# Nanobody design against a DUF3168 domain-containing protein

The target was a DUF3168 domain-containing protein from Pseudomonadota, and the sequence used may represent a single domain of it.

Target sequence: MSAERSFHAALLAGLRAGLGAQVNAIVQGPSATAAAPYVELGELLAGDWSTKDAAGRELRSLVLIRDGSDVPDRAQALGDAAEAALSSLGPALGDWRLVSLVLIRRRLVRERPGWLVLLEHRARLLAG

Starting nanobody (VHH): QVQLVETGGGLVQAGGSLRLSCAASGNTSNIFLMGWYRQAPGKQRELVAAIFGDGYTSYADSVQGRFTISRDNAKNAVYLQMNSLTPEDTAVYFCNAIADVPGTPYVGEAYWGQGTQVTVSS

Computed backbone of the complex, before any changes:
């Protein structure tokens, strides 16, 4: 299984475990019928991060949390839960080892209607 | 304020190519993520490709190897080169930018273009 698929599967499982009772859906890519609040995972592929001795991949991931409330409080709380869930990933992800998972940025974005919490992470994985 | 203007959509036969362009104007220095989304009839909008402020690019699985996102920082423009098009690529394509809001830490603003229709005939 590729690093991308292994990481995506672990991310989805972690988010479901951490947020599944608090959101209407956690979806991989677009959903025709998801109602807010929901979590959307963008599938992102980044470049090679191989060392001399091991295959490696660097991934940039986006977790998008959408909530329809007039105030941002629930979206922010879900963002906090998502960060906690991500901090618990790994280190073993099937044939891959999660070497690092770094929050690059978190942003609260007004969407009319509602709110988006955007979480951008960088993951680095090595085979083995 | 950021304004996004899209060009390059149209009708193309299967196997053909199109190049979409998105010009950003206004306070563009705070943009940290630009991308292309698409929405086909009866489907939700999906992320197609993204380019980060540090130059990293990412693609949806369905377009990997066929589409290339690129950026011209001097022109504040983002491009989507679409090759080997199939009828499943038929959609309205939207340019998106997310920017930091000056003086408001941890808050971002999303901007969207008007959309440009891409139709791939068999």
């Amino acid at each position: 299984m590729s690093a991308e698929r292994s990481f995506h599967a672990a991310l989805l499982a972690g988010l479901r475990a951490g947020l599944g009772a608090q959101v209407n859906a956690i979806v991989q890519g677009p959903s025709a019928t998801a109602a807010a609040p929901y979590v959307e995972l963008g599938e992102l592929l980044a470049g090679d991060w191989s060392t001399k001795d091991a295959a490696g991949r660097e991934l940039r991931s986006l977790v998008l949390i959408r909530d329809g409330s007039d105030v941002p409080d629930r979206a922010q709380a879900l963002g906090d839960a998502a960060e906690a869930a991500l901090s618990s990933l790994g280190p073993a992800l099937g044939d891959w080892r999660l070497v690092s998972l770094v929050l690059i940025r978190r942003r609260l974005v007004r969407e009319r209607p509602g709110w988006l919490v955007l979480l951008e992470h960088r993951a680095r994985l090595l085979a083995g | 304020q950021v304004q996004l203007v899209e060009t390059g959509g149209g009708l193309v036969q299967a196997g053909g190519s199109l190049r979409l362009s998105c010009a950003a104007s206004g306070n563009t220095s705070n943009i940290f993520l630009m991308g292309w989304y698409r929405q086909a009839p009866g489907k939700q909008r999906e992320l197609v490709a993204a380019i980060f402020g540090d130059g990293y690019t990412s693609y949806a699985d369905s377009v990997q190897g066929r589409f290339t996102i690129s950026r011209d920082n001097a022109k504040n423009a983002v491009y989507l080169q679409m090759n080997s098009l199939t009828p499943e690529d038929t959609a309205v394509y939207f340019c998106n930018a997310i920017a930091d809001v000056p003086g408001t830490p941890y808050v971002g603003e999303a901007y969207w273009g008007q959309g440009t229709q891409v139709t791939v005939s068999s």

The site lay mostly on the target's β-strands, where L44, L62 and L118 offered hydrophobic surface among the charged R60, R105, R107 and E120. A loop containing P30 also took part. Residues are numbered sequentially along each chain, not by an antibody scheme.

In the starting model, the binder's CDR1 lay against target R105, R107 and L62, its CDR2 covered the area around target R60, and its CDR3 ran alongside target R107 and L108. Each mutant was made from, and compared with, the best design so far, called the baseline. All structures and outcomes here were computed, and none was measured.

## 1. S58G

The CDR2 mutation S58G was computed to be favorable and entered the baseline. The serine had rested against target L44, whereas the glycine only grazed target E43, L44 and L45. Reduced contact does not itself explain a gain, but removing the side chain may have let the binder settle more comfortably against this strand.

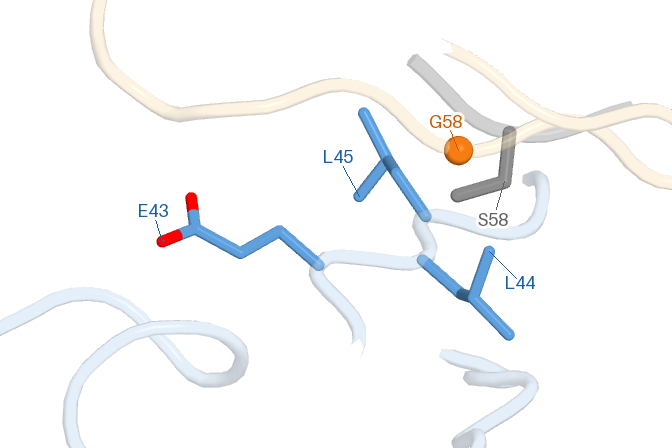
S58G is shown with target E43, L44 and L45, with the old side chain in gray, the new residue in orange and target residues in blue. Here and below, any dashes link polar atoms that lie close in one sampled model; a bond that most other predictions lack is treated as absent in the text.

## 2. I98Y/D100Y

Two CDR3 mutations, I98Y/D100Y, were together expected to hurt, and the baseline stood. Binder I98 had made only marginal contact with target V109 and L118, while Y98 packed against both and against L116. Binder Y100, however, merely brushed target R107, with which D100 had formed a salt bridge.

The pose also shifted, bringing framework Y37 and R45 onto target P30 in place of binder E46, and binder L47 onto target G42. The lost charge pair may have outweighed the added packing, although this mutant could not separate the two mutations.

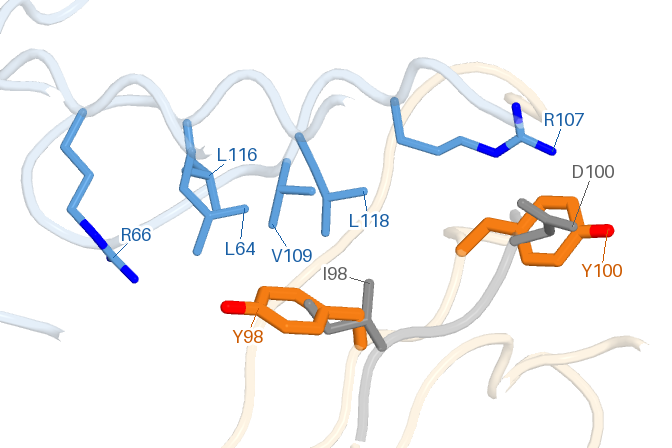
I98Y/D100Y is shown among target L64, R66, R107, V109, L116 and L118.

## 3. F32W/V107L

The calculation disfavored F32W/V107L, and neither mutation was kept. In CDR1, W32 lay against the same target residues as F32 had: R105, R107 and L118. In CDR3, L107 packed against target L108, which the valine had scarcely reached. With contacts preserved or increased, the interface offered no clear reason for the decline, and either mutation could have caused it.

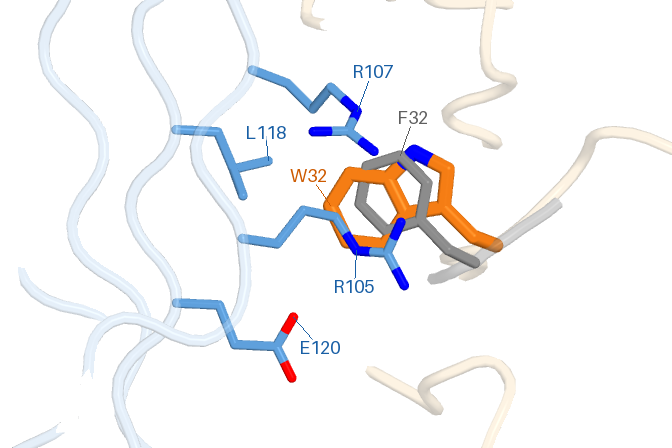
F32W is shown with target R105, R107, L118 and E120.

## 4. I98Y/P105D

I98Y/P105D, both in CDR3, was expected to help, and the pair joined S58G in the baseline. Binder Y98 again turned the isoleucine's glancing contacts into packing against target V109, L116 and L118, a hydrophobic patch suited to a large ring. Binder P105 had had no consistent partner, while D105 lightly touched target R107, where a negative charge could be welcome even without a salt bridge.

Neither mutation could be credited alone. Still, the contrast with mutant 2, which shared I98Y, suggested that D100Y had been the liability there.

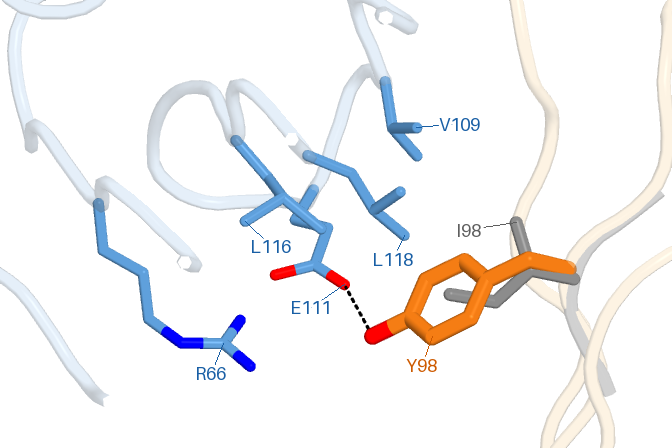
I98Y is shown with target R66, V109, E111, L116 and L118.

## 5. F32L

F32L in CDR1 was computed to be strongly unfavorable and was dropped. The phenylalanine had spanned target R105, R107 and L118, but the leucine retained only R107. A flat aromatic ring can lie along arginine side chains while also meeting a leucine, and the smaller, branched replacement apparently could not cover the same surface.

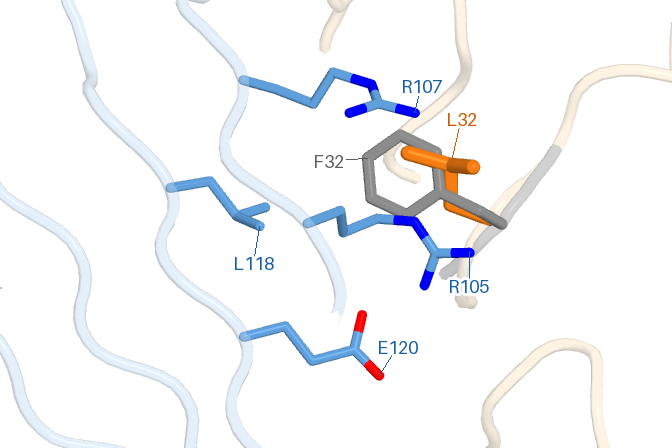
F32L appears beside target R105, R107, L118 and E120.

## 6. F52I

The CDR2 mutation F52I was expected to hurt considerably, so F52 stayed. Its ring had contacted target R60 and E120, whereas the isoleucine reached only E120. Elsewhere, binder F32 lost target R105 and binder Y98 lost target L118, and a new salt bridge from binder E109 to target R112 did not compensate. The ring probably both covered R60 and helped seat the other loops.

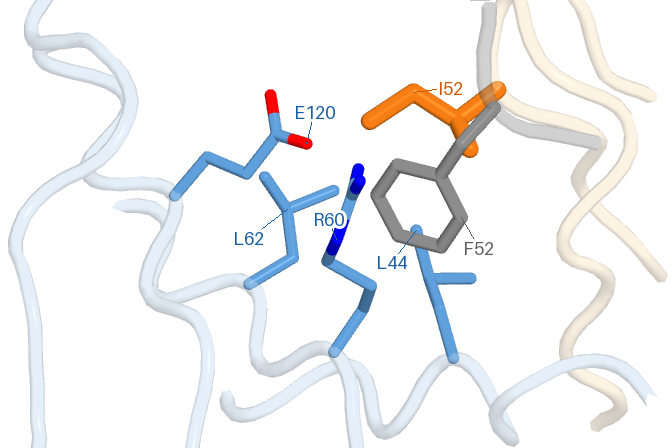
F52I is shown with target L44, R60, L62 and E120.

## 7. Y59R

Y59R in CDR2 was computed to be roughly neutral and was not carried forward. The tyrosine had made no lasting contact with the target, while the arginine lay against target L45. Framework Q44 also gained a backbone hydrogen bond with target S31. These additions brought no net benefit, for reasons the contacts did not reveal.

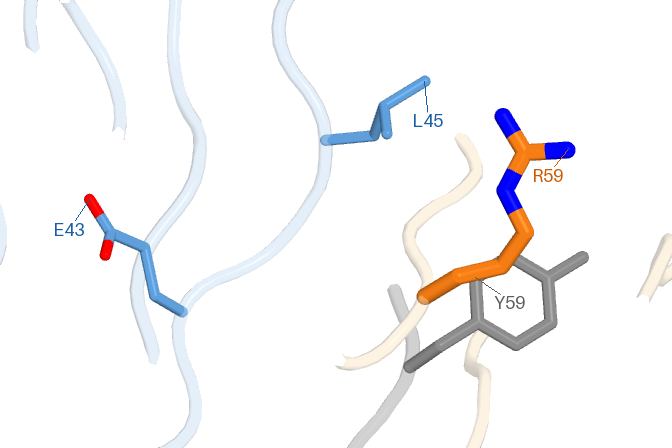
Y59R appears next to target E43 and L45.

## 8. F32Y/G108R

F32Y/G108R was heavily disfavored by the calculation, leaving the baseline unchanged. Binder F32 had packed against target R105, R107 and L118, and G108 in CDR3 had shared a backbone hydrogen bond with target L108. The mutant could not be placed reliably, so its contacts were unknown. An arginine might crowd that backbone pairing or be repelled by the arginine-rich strand, but the added hydroxyl at position 32 could also have been responsible.

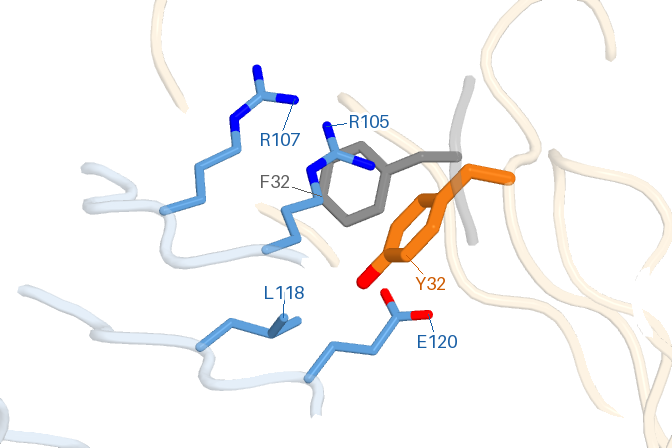
F32Y is shown with target R105, R107, L118 and E120.

## 9. F52Y/D54N

The CDR2 pair F52Y/D54N was expected to hurt badly and was discarded. In the baseline, binder F52 lay against target R60 and E120, while binder D54 formed a salt bridge with the same arginine. No trustworthy pose emerged for the mutant. Both mutations largely preserved shape, but adding a hydroxyl and removing a charge may have disturbed two interactions with R60 at once.

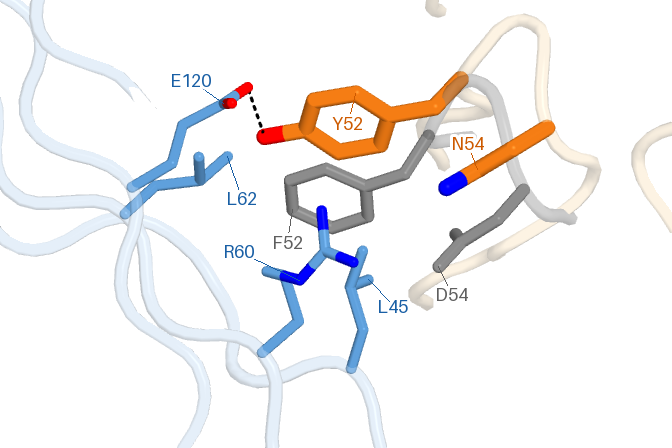
F52Y/D54N is shown among target L45, R60, L62 and E120.

## 10. L33I/Y56G

The calculation favored L33I/Y56G, and both mutations passed into the baseline. In CDR1, L33 had packed against target L62, whereas I33 only skimmed target L62 and E120. In CDR2, Y56 had hydrogen-bonded to target E58 and rested on it and R60, while G56 had no regular contact.

The contacts did not account for the gain. Glycine may have relaxed the CDR2 turn, or the β-branched isoleucine may have suited the local backbone, but neither mutation was tested alone.

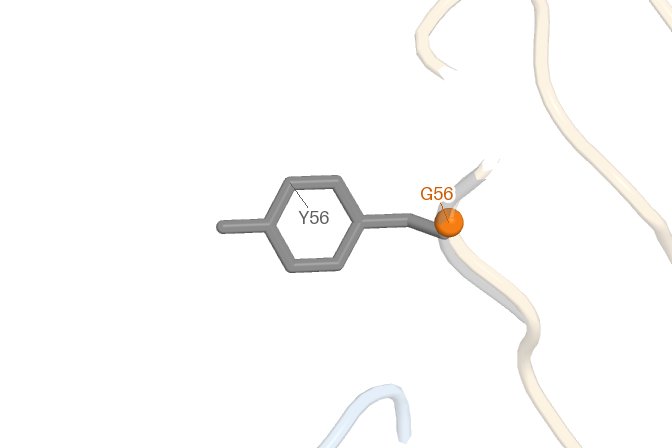
Y56G is shown with the old binder laid onto the new pose and no target residue near enough to draw.

## 11. I33L/D100Y

I33L/D100Y was computed to be highly unfavorable and was not adopted. It replaced binder I33, with its light contacts to target L62 and E120, and removed the salt bridge from binder D100 to target R107. The resulting complex was too uncertain to interpret. Because earlier baselines had accommodated L33, and D100Y had also featured in the disfavored mutant 2, loss of the aspartate was the likelier cause.

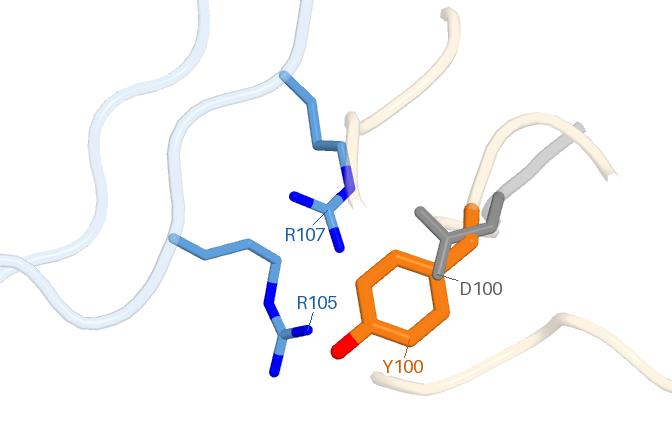
D100Y is shown with target R105 and R107, with the mutant laid onto the earlier design's pose.

## 12. D54N

On its own, D54N in CDR2 was strongly disfavored, and the baseline kept D54. The salt bridge with target R60 dwindled to a faint contact, a loss not offset by binder I33 reaching target L118 or binder E109 pairing with target R112. Asparagine is close to aspartate in size but neutral, so this mutant pointed to the charge as the important feature. It also offered a plausible explanation for at least part of the decline in mutant 9.

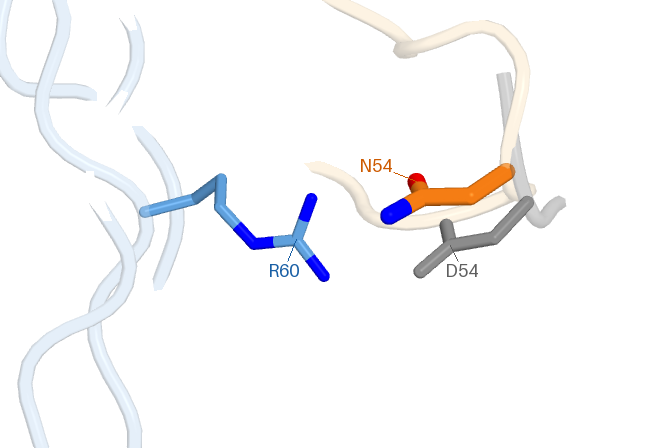
D54N appears beside target R60.

## 13. D54G/T57E

D54G/T57E, both in CDR2, was expected to hurt substantially and was set aside. Binder G54 lost the salt bridge to target R60, and binder E57 lost the threonine's slight contact with target L45 and A46. Neither found a stable partner. Gains elsewhere, including binder Y98 on target V109 and binder E109 with target R112, were not enough. An acid placed three residues along apparently could not stand in for D54.

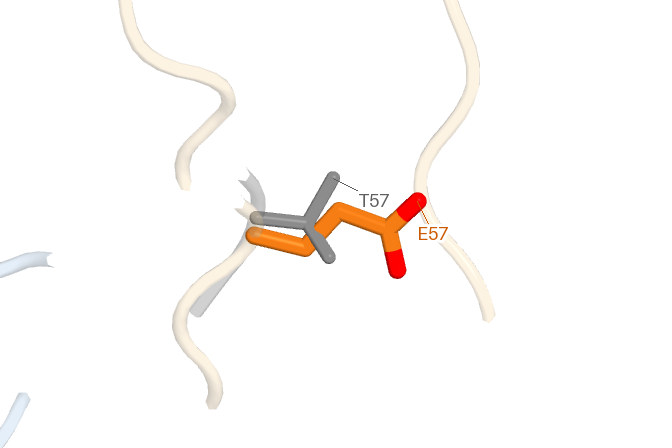
T57E is shown with the old binder laid onto the new pose and no target residue within drawing range.

## 14. F52V/D100T

The calculation sharply disfavored F52V/D100T, so the baseline held. Binder F52 had by now been packing against target L44 as well as R60 and E120, and binder D100 had paired with target R107. The mutant yielded no dependable binding geometry. Removing both the ring and the charge fitted the earlier losses at these positions, though their shares could not be apportioned.

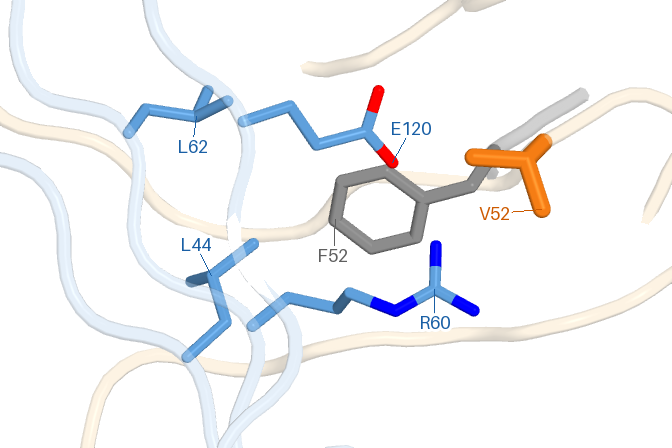
F52V is shown with target L44, R60, L62 and E120, with the mutant laid onto the earlier design's pose.

## 15. G58S

The CDR2 reversion G58S was computed to be very unfavorable, and glycine was retained. Where G58 had only grazed target L44, L45 and A46, the serine packed against L44 and hydrogen-bonded to the backbone of target E43.

The pose moved, however. Framework Y37 and R45 left target P30, and framework L47 left target G42, while new contacts included a hydrogen bond from binder Y37 to target R66. Together with mutant 1, this suggested that even a small side chain here held the binder in a poorer orientation, despite making more local contact.

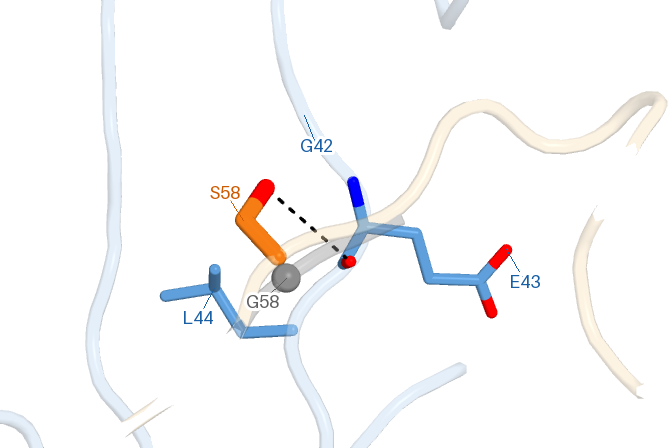
G58S is shown with target G42, E43 and L44, with the old binder laid onto the new pose.

## 16. D100T

D100T alone was expected to hurt greatly and was rejected. The CDR3 aspartate had formed a salt bridge with target R107, and with threonine the prediction settled on no convincing pose. This isolated the importance of position 100. Since mutants carrying either a small or a bulky neutral residue there fared worse, the missing charge was a better explanation than size.

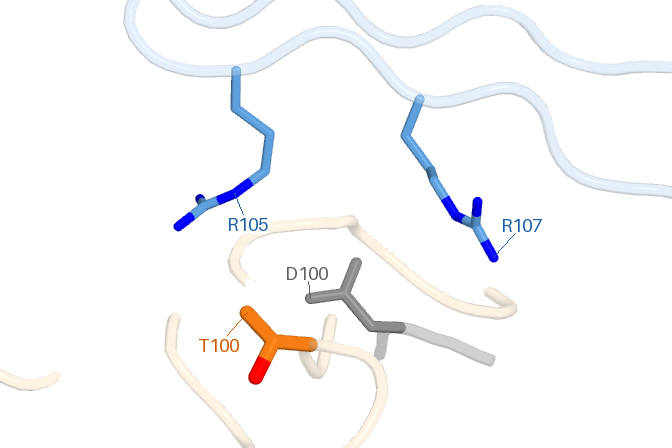
D100T appears with target R105 and R107.

## The resulting design

The best design was mutant 10, which carried L33I/Y56G/S58G/I98Y/P105D. The calculation favored it by a wide margin over the starting nanobody, and its interface was predicted with confidence.

Final sequence: QVQLVETGGGLVQAGGSLRLSCAASGNTSNIFIMGWYRQAPGKQRELVAAIFGDGGTGYADSVQGRFTISRDNAKNAVYLQMNSLTPEDTAVYFCNAYADVPGTDYVGEAYWGQGTQVTVSS

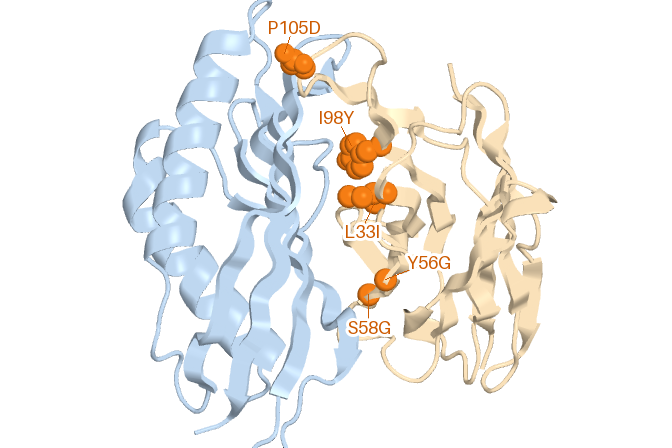
The whole final complex is shown with the target in pale blue, the binder in pale orange and the side chains that differ from the start as orange spheres.

## What the predictions favored

The predictions favored a binder that met each of two target arginines with an aromatic ring and an acid: binder F52 and D54 at target R60, and binder F32 and D100 at target R107. Single mutations at all four positions were strongly unfavorable. In the final model, binder Y106 and G108 also paired with the backbone of target L108, while framework Y37, R45 and W112 gathered around target P30, although those contacts were not tested individually.

Glycine was preferred to serine at binder position 58 in both directions of the exchange. Tyrosine at 98, facing target L118, was favored together with D105, and I33 together with G56, so these were supported only as pairs.

The changes to avoid were aliphatic replacements for binder F32 or F52, neutral replacements for D54 or D100, and a return to serine at 58. Larger aromatics at 32 or 52 and arginine at 108 appeared only in disfavored double mutants and remained suspect. Added contacts alone were a poor guide to predicted binding, and they never made up for losing the salt bridge to target R60 or R107.